Scientist: The target is an EF-hand domain-containing protein from the Parcubacteria group.

Target sequence: METIRAIIWREVKVNRDETPQEALDATGRVRDTNSEVMKTMPRGEGKKARVGFFQLDLSKRDGYISDDDLAKEYELRGLKPDPYAQMAVNKADPAFADIRPNGCHWRGPDGKWHYIAFNRWGDGERYVGVNRSGGGWGDGWWFAGEQVASISPLDSDLLVF

Starting minibinder: MIKMNKDKKKLKKALKKLYDIVDDDDKPLKRAIKYELKAVEADDDEKMEEDFAMLVGMPGFLEYADEFEELLK

Backbone model:
Amino acid sequence: METIRAIIWREVKVNRDETPQEALDATGRVRDTNSEVMKTMPRGEGKKARVGFFQLDLSKRDGYISDDDLAKEYELRGLKPDPYAQMAVNKADPAFADIRPNGCHWRGPDGKWHYIAFNRWGDGERYVGVNRSGGGWGDGWWFAGEQVASISPLDSDLLVF
Amino acid sequence: MIKMNKDKKKLKKALKKLYDIVDDDDKPLKRAIKYELKAVEADDDEKMEEDFAMLVGMPGFLEYADEFEELLK
């Protein structure tokens, strides 16, 4: 078993009634967004979320993971991508992405991958971007997902509950 | 994975060309390029390395990776 990178957990309230733009605006970050991509953002469900942030060791993948393979990594960990929950974490803790740049993805109605990504630039500016994915992600990202019900792969991967 | 070129003049030139090549609609990637250019112009090695790692790790970057490698030569 390779070294297991710990999942960082955050519990947050999530407002599923606001638009994607309103939720993103509430994070207070400098932003670049694609309005067509924003319209496709899944709202998800639940007024509370337990959000897990995980990293991947991409050294055996030449420093890159496709969105298709990333989706499998979410399933393996019992997590479901939830951009609304991710935005809620970054709203509640704006400094989180300063040392843990974090991202999430989803499929639009056309089947193409889209993304949201939070980071801080070298000059200290806190940022969020939303666009169509170029197909995958490089090293250094933390991936955000909402914890799925206890019957999920979480029971098979963890000896808890 | 693309290594950052130590020749700052070559890096700056490649980044400017990449900026022109990247689709105008890919605003997150264009911003990532601008931040790296700003760090290179400021001759700030720490910012330059941090922003470079972020740029090449962006979800939009892979589409341009081969082209950017050629520009860095």

Colleague: All the structures and binding effects here come from computation, not measurement.

Scientist: Imagine a binder that differs only by arginine 31 to histidine, in helix 2. How would its affinity compare?

Colleague: Predicted affinity is comparable, so the starting design remains the parent sequence. Arg31 forms a salt bridge with the target's Asp32 and rests against its Tyr127. Histidine gives up Asp32 but keeps Tyr127, and it adds packing on the target's Trp121 and a hydrogen bond to its Glu125. One polar partner seems to compensate for the other.

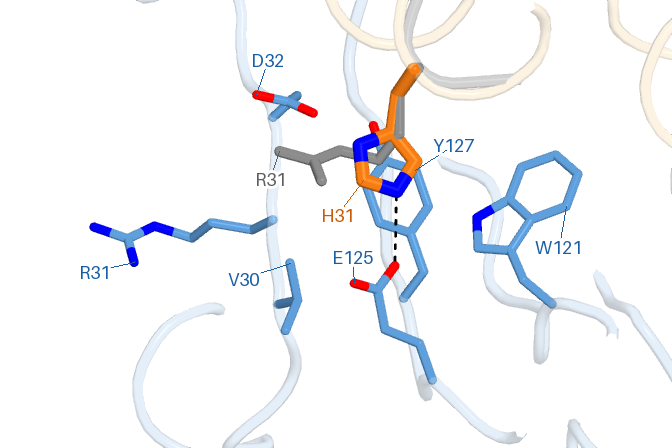
Arginine 31 to histidine near the target's Asp32, Trp121, Glu125 and Tyr127, with the old side chain gray, the new one orange and target residues blue. Throughout, dashed lines are the polar contacts of just the one model drawn; the text follows the consensus of the predictions, so the two can differ.

Scientist: Which way does binding move with arginine 31 to leucine, alanine 32 to asparagine and lysine 47 to aspartate together?

Colleague: Sharply downward in the prediction, with no reliable placement of the binder. Leucine cannot form Arg31's salt bridge, asparagine puts a larger, polar group where Ala32 meets the target's Trp121, and aspartate reverses a helix 3 charge beside the target's Gly122. Any of these could contribute.

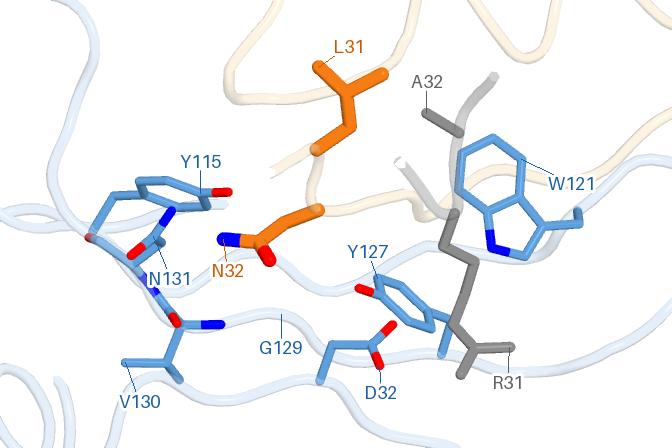
Arginine 31 to leucine and alanine 32 to asparagine, overlaid on the parent's pose near the target's Asp32, Trp121 and Tyr127.

Scientist: What would you expect from methionine 1 to phenylalanine, alanine 32 to methionine and methionine 54 to lysine?

Colleague: They probably weaken binding. Met54, in helix 3, lies against the target's Pro101, Trp121 and Trp141, while lysine keeps only Trp121 and brings charge to a largely nonpolar patch. Met32 still meets Trp121, and Phe1 gains contacts with the target's Asp62 and Tyr64, but the binder's Pro28 loses the target's Tyr115 and Asn131. No single edit can be blamed.

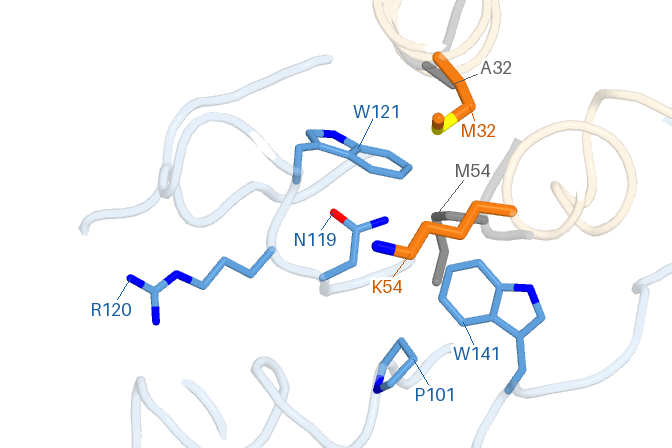
Methionine 54 to lysine and alanine 32 to methionine, with the target's Pro101, Trp121 and Trp141.

Scientist: Is aspartate 25 to serine tolerated without loss of affinity?

Colleague: Yes, with predicted affinity essentially unchanged. This loop aspartate only grazes the target's Asn131, and serine only brushes Asn34 and Asn131, so there seems little to lose. The parent sequence stays as it is.

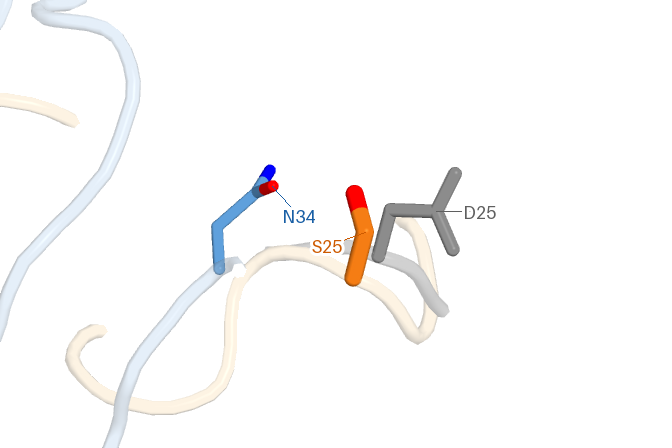
Aspartate 25 to serine beside the target's Asn34.

Scientist: Does proline 28 to arginine make the association less stable?

Colleague: Yes, much less stable in the model. Pro28, in helix 2, nestles against the target's Asp32, Tyr115, Gly129 and Asn131. Arginine loses Asn131 and reaches the target's Asn119 with a hydrogen bond. Farther off, the binder's Pro59 loses its backbone hydrogen bond to the target's Gly134. I infer that a long side chain in this compact site disturbs how the binder sits.

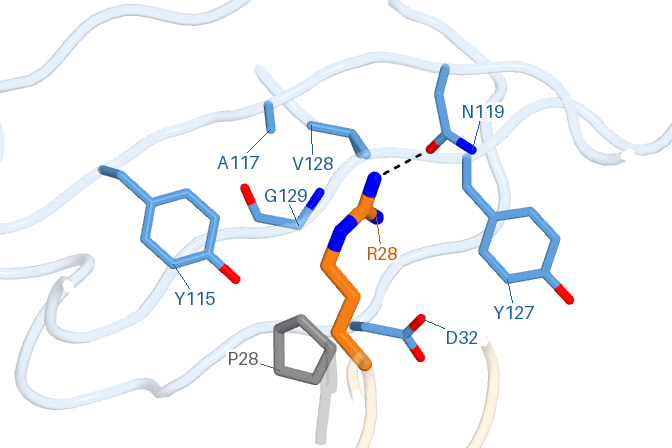
Proline 28 to arginine among the target's Asp32, Tyr115, Asn119 and Gly129.

Scientist: Suppose the only difference from the parent sequence is methionine 1 to leucine. How does affinity compare?

Colleague: It is predicted to be roughly unchanged, and the edit is not kept. Met1 hardly reaches the target's Asp62 and Asp139. Leu1 makes a backbone hydrogen bond to Asp62, which apparently matters little at the end of the chain.

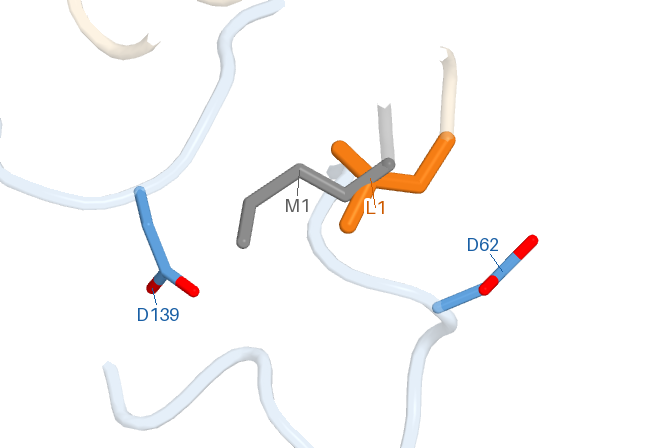
Methionine 1 to leucine near the target's Asp62 and Asp139.

Scientist: What direction does binding take with aspartate 26 to valine, arginine 31 to tyrosine and leucine 62 to isoleucine?

Colleague: Predicted binding deteriorates greatly, and no trustworthy pose emerges. Valine cannot replace the loop residue Asp26 as a hydrogen-bond partner for the target's Asn131. Tyrosine removes the charge facing the target's Asp32, and isoleucine reshapes the helix 4 residue touching its Tyr64. Their separate effects are unknown.

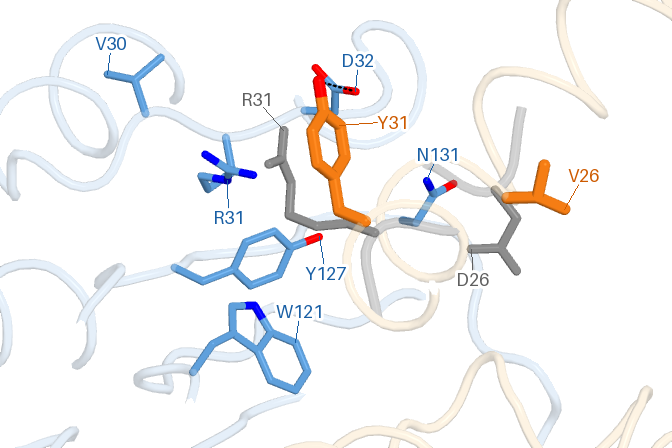
Arginine 31 to tyrosine and aspartate 26 to valine, with the target's Asp32, Tyr127 and Asn131.

Scientist: What should arginine 31 to phenylalanine do by itself?

Colleague: Probably weaken binding. Phenylalanine keeps the contact with the target's Tyr127 but loses the salt bridge to its Asp32. Unlike histidine, it cannot make a side-chain hydrogen bond in exchange, which suggests this position needs a polar interaction as well as packing.

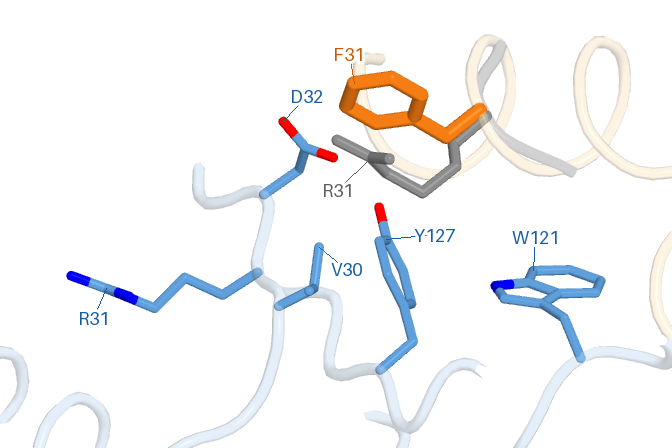
Arginine 31 to phenylalanine near the target's Asp32, Trp121 and Tyr127.

Scientist: Can the binder take proline 59 to isoleucine without losing affinity?

Colleague: No, the predicted loss is large. Pro59, in the loop after helix 3, sits against the target's Tyr115, Ser133 and Trp137, with a backbone hydrogen bond to Gly134. Isoleucine keeps the packing and adds Trp141, but that bond disappears. The binder's Asp26 and Pro28 also lose contacts. Proline's ring may hold the loop in a shape that seats the whole binder.

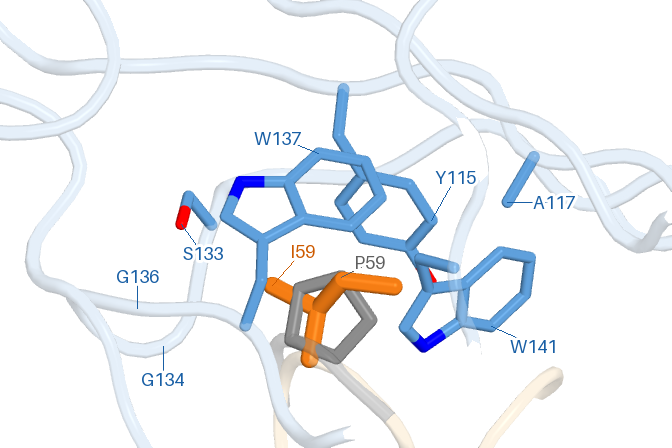
Proline 59 to isoleucine among the target's Tyr115, Ser133, Gly134, Trp137 and Trp141.

Scientist: Do alanine 32 to tryptophan, glycine 57 to threonine and methionine 58 to valine destabilize the association?

Colleague: Yes, severely by prediction, leaving the binder's position uncertain. In the parent sequence, Ala32 touches the target's Trp121, Gly57 hydrogen-bonds through its backbone to the target's Gly138 and Trp141, and Met58 leans on Trp141. Tryptophan might crowd the first site, or two beta-branched residues might strain the end of helix 3. This trial cannot tell which.

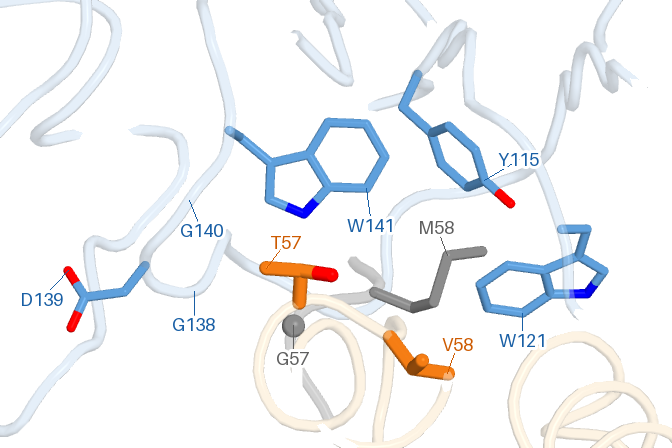
Glycine 57 to threonine and methionine 58 to valine near the target's Tyr115, Gly138 and Trp141.

Scientist: Picture the parent sequence with just glycine 57 to tyrosine. How would affinity compare?

Colleague: The computed affinity is comparable, so the parent sequence stands. Tyrosine preserves the backbone hydrogen bonds to the target's Gly138 and Trp141, and adds packing on Gly138 and Asp139. There seems to be room for a side chain here, with little reward for filling it.

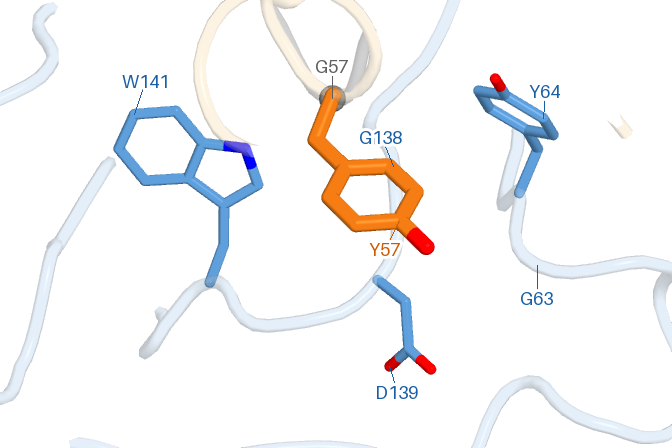
Glycine 57 to tyrosine beside the target's Gly138, Asp139 and Trp141.

Scientist: Which way does alanine 32 to leucine shift binding?

Colleague: Downward, according to the prediction. Leucine touches the target's Trp121 just as alanine does, but the binder's Pro28 loses the target's Tyr115 and Asn131, as in the trial containing Met32. Extra bulk may nudge helix 2 out of place. That fits every larger residue tried here, though only leucine is tested alone.

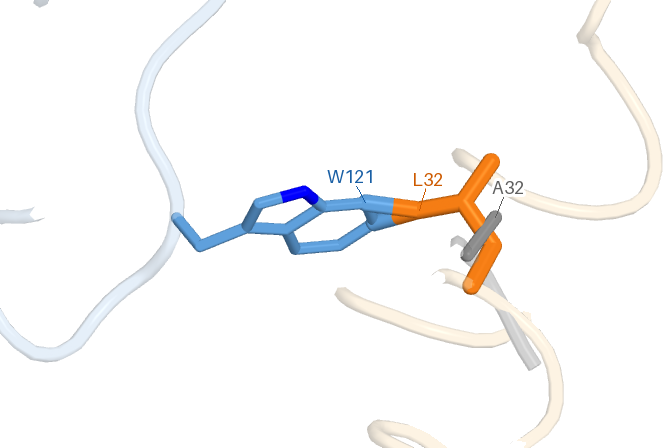
Alanine 32 to leucine against the target's Trp121.

Scientist: What would methionine 1 to asparagine do, if anything?

Colleague: Probably nothing to predicted binding, and it is not carried forward. Asparagine turns a glancing contact with the target's Asp62 into packing, and the binder's Leu62 picks up the target's Gly136. With leucine also neutral, position 1 looks indifferent to polarity.

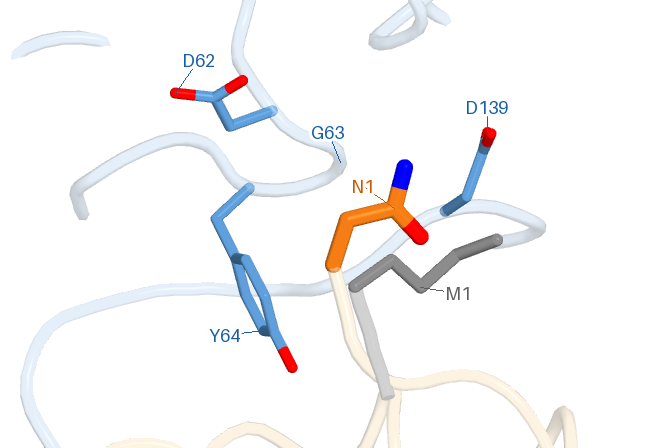
Methionine 1 to asparagine near the target's Asp62, Tyr64 and Asp139.

Scientist: Is tyrosine 35 to lysine tolerated?

Colleague: Yes, and predicted affinity even improves, making this the new parent sequence. Tyr35, in helix 2, rests on the target's Trp121 and Asp123. Lysine keeps both contacts and adds salt bridges to Asp123 and Glu125, while the binder's Arg31 also pairs with Glu125. A few packing contacts elsewhere are lost. Lysine likely suits the site because its hydrocarbon stem can lie on the tryptophan while its charged tip meets the acidic residues.

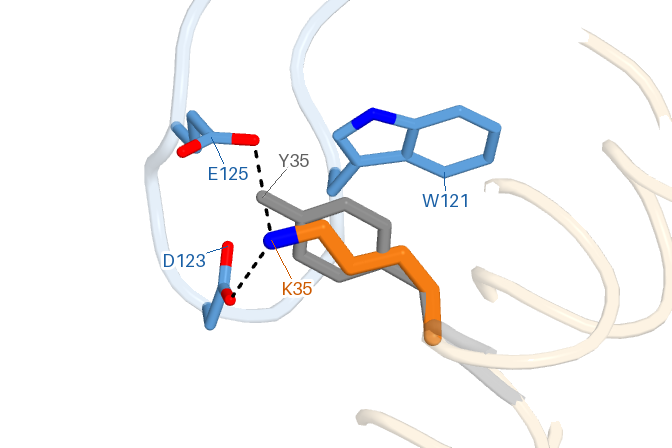
Tyrosine 35 to lysine with the target's Trp121, Asp123 and Glu125.

Scientist: Does methionine 54 to glutamine make the association less stable?

Colleague: No, modelled stability is about the same, and the parent sequence keeps methionine. Glutamine gives up the target's Pro101 and Trp141, stays against Asn119 and Trp121, and hydrogen-bonds to Asn119 and the backbone of Arg120. Those bonds seem to offset the lost packing. The lysine tried earlier forms neither.

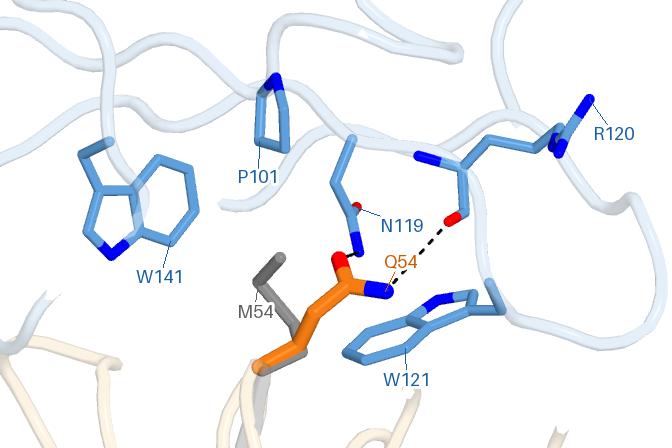
Methionine 54 to glutamine among the target's Pro101, Asn119, Arg120, Trp121 and Trp141.

Scientist: Imagine arginine 31 to histidine, methionine 58 to histidine and phenylalanine 61 to leucine together. How would affinity compare?

Colleague: Predicted affinity is higher, and all three edits enter the parent sequence. His31 trades salt bridges with the target's Asp32 and Glu125 for a hydrogen bond to Glu125 and packing on Trp121, while keeping Tyr127. In the loop, His58 settles against the target's Tyr115, which Met58 only skims. Neither residue at position 61 contacts the target consistently. His31 alone is neutral in the starting design, but that design lacks Lys35, so the gain cannot be assigned to one edit.

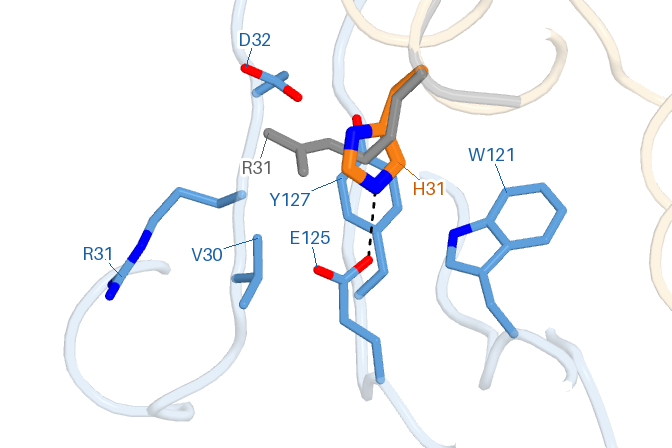
Arginine 31 to histidine near the target's Asp32, Trp121, Glu125 and Tyr127.

Scientist: In which direction do aspartate 51 to tyrosine, methionine 54 to glutamine and glycine 57 to alanine move binding?

Colleague: The prediction shows no clear change, so none is kept. In helix 3, Tyr51 retains Asp51's contact with the target's Trp121 and its hydrogen bond to the Gly122 backbone, adding another to the Asp123 backbone. Gln54 again trades packing for a bond to the target's Asn119, and Ala57 preserves glycine's backbone bonds. The binder's Lys35 and Lys47 lose some packing, so gains and losses may cancel.

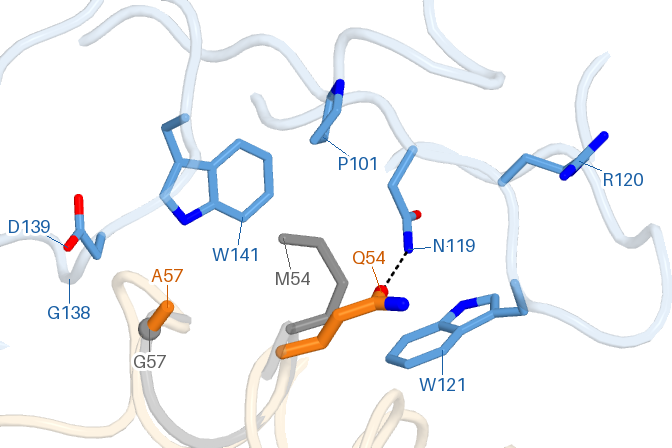
Methionine 54 to glutamine and glycine 57 to alanine near the target's Asn119, Trp121, Gly138 and Trp141.

Scientist: Which design is best overall?

Colleague: The one with tyrosine 35 to lysine, arginine 31 to histidine, methionine 58 to histidine and phenylalanine 61 to leucine. It is predicted to bind far better than the start, with a confidently modelled interface.

Final sequence: MIKMNKDKKKLKKALKKLYDIVDDDDKPLKHAIKKELKAVEADDDEKMEEDFAMLVGHPGLLEYADEFEELLK

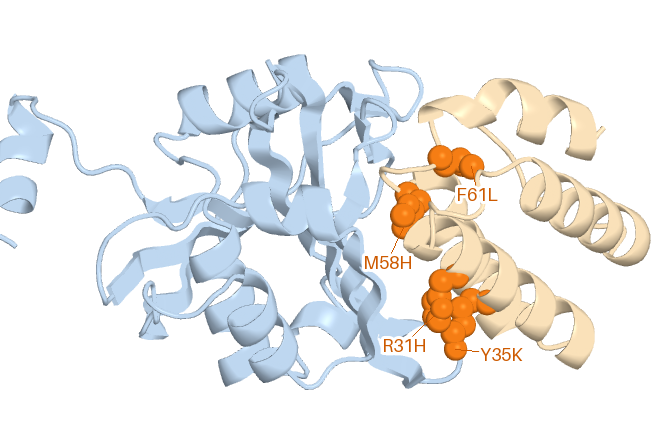
The final complex, with the target pale blue, the binder pale orange and side chains that differ from the start as orange spheres.

Scientist: So what does this target want from a binder?

Colleague: The predictions favor close packing around the target's Trp121, with polar partners for its nearby Asp123 and Glu125. On the binder, that means a small alanine at 32, a positive lysine at 35, and a residue at 31 that both packs and makes a polar bond, such as histidine or arginine. Position 54 takes methionine for packing or glutamine for hydrogen bonds.

They also favor keeping both prolines, Pro28 against the target's Gly129 and Asn131, and Pro59 against its Tyr115 and Trp137. The binder's Asp26, Asp51 and the backbone at 57 supply supporting hydrogen bonds, and His58 adds packing, though their individual worth is untested. Positions 1, 25 and 57 accept the single edits tried. Avoid bulk at 32, a purely nonpolar ring at 31, and replacing the prolines, even when the substitute makes a new contact.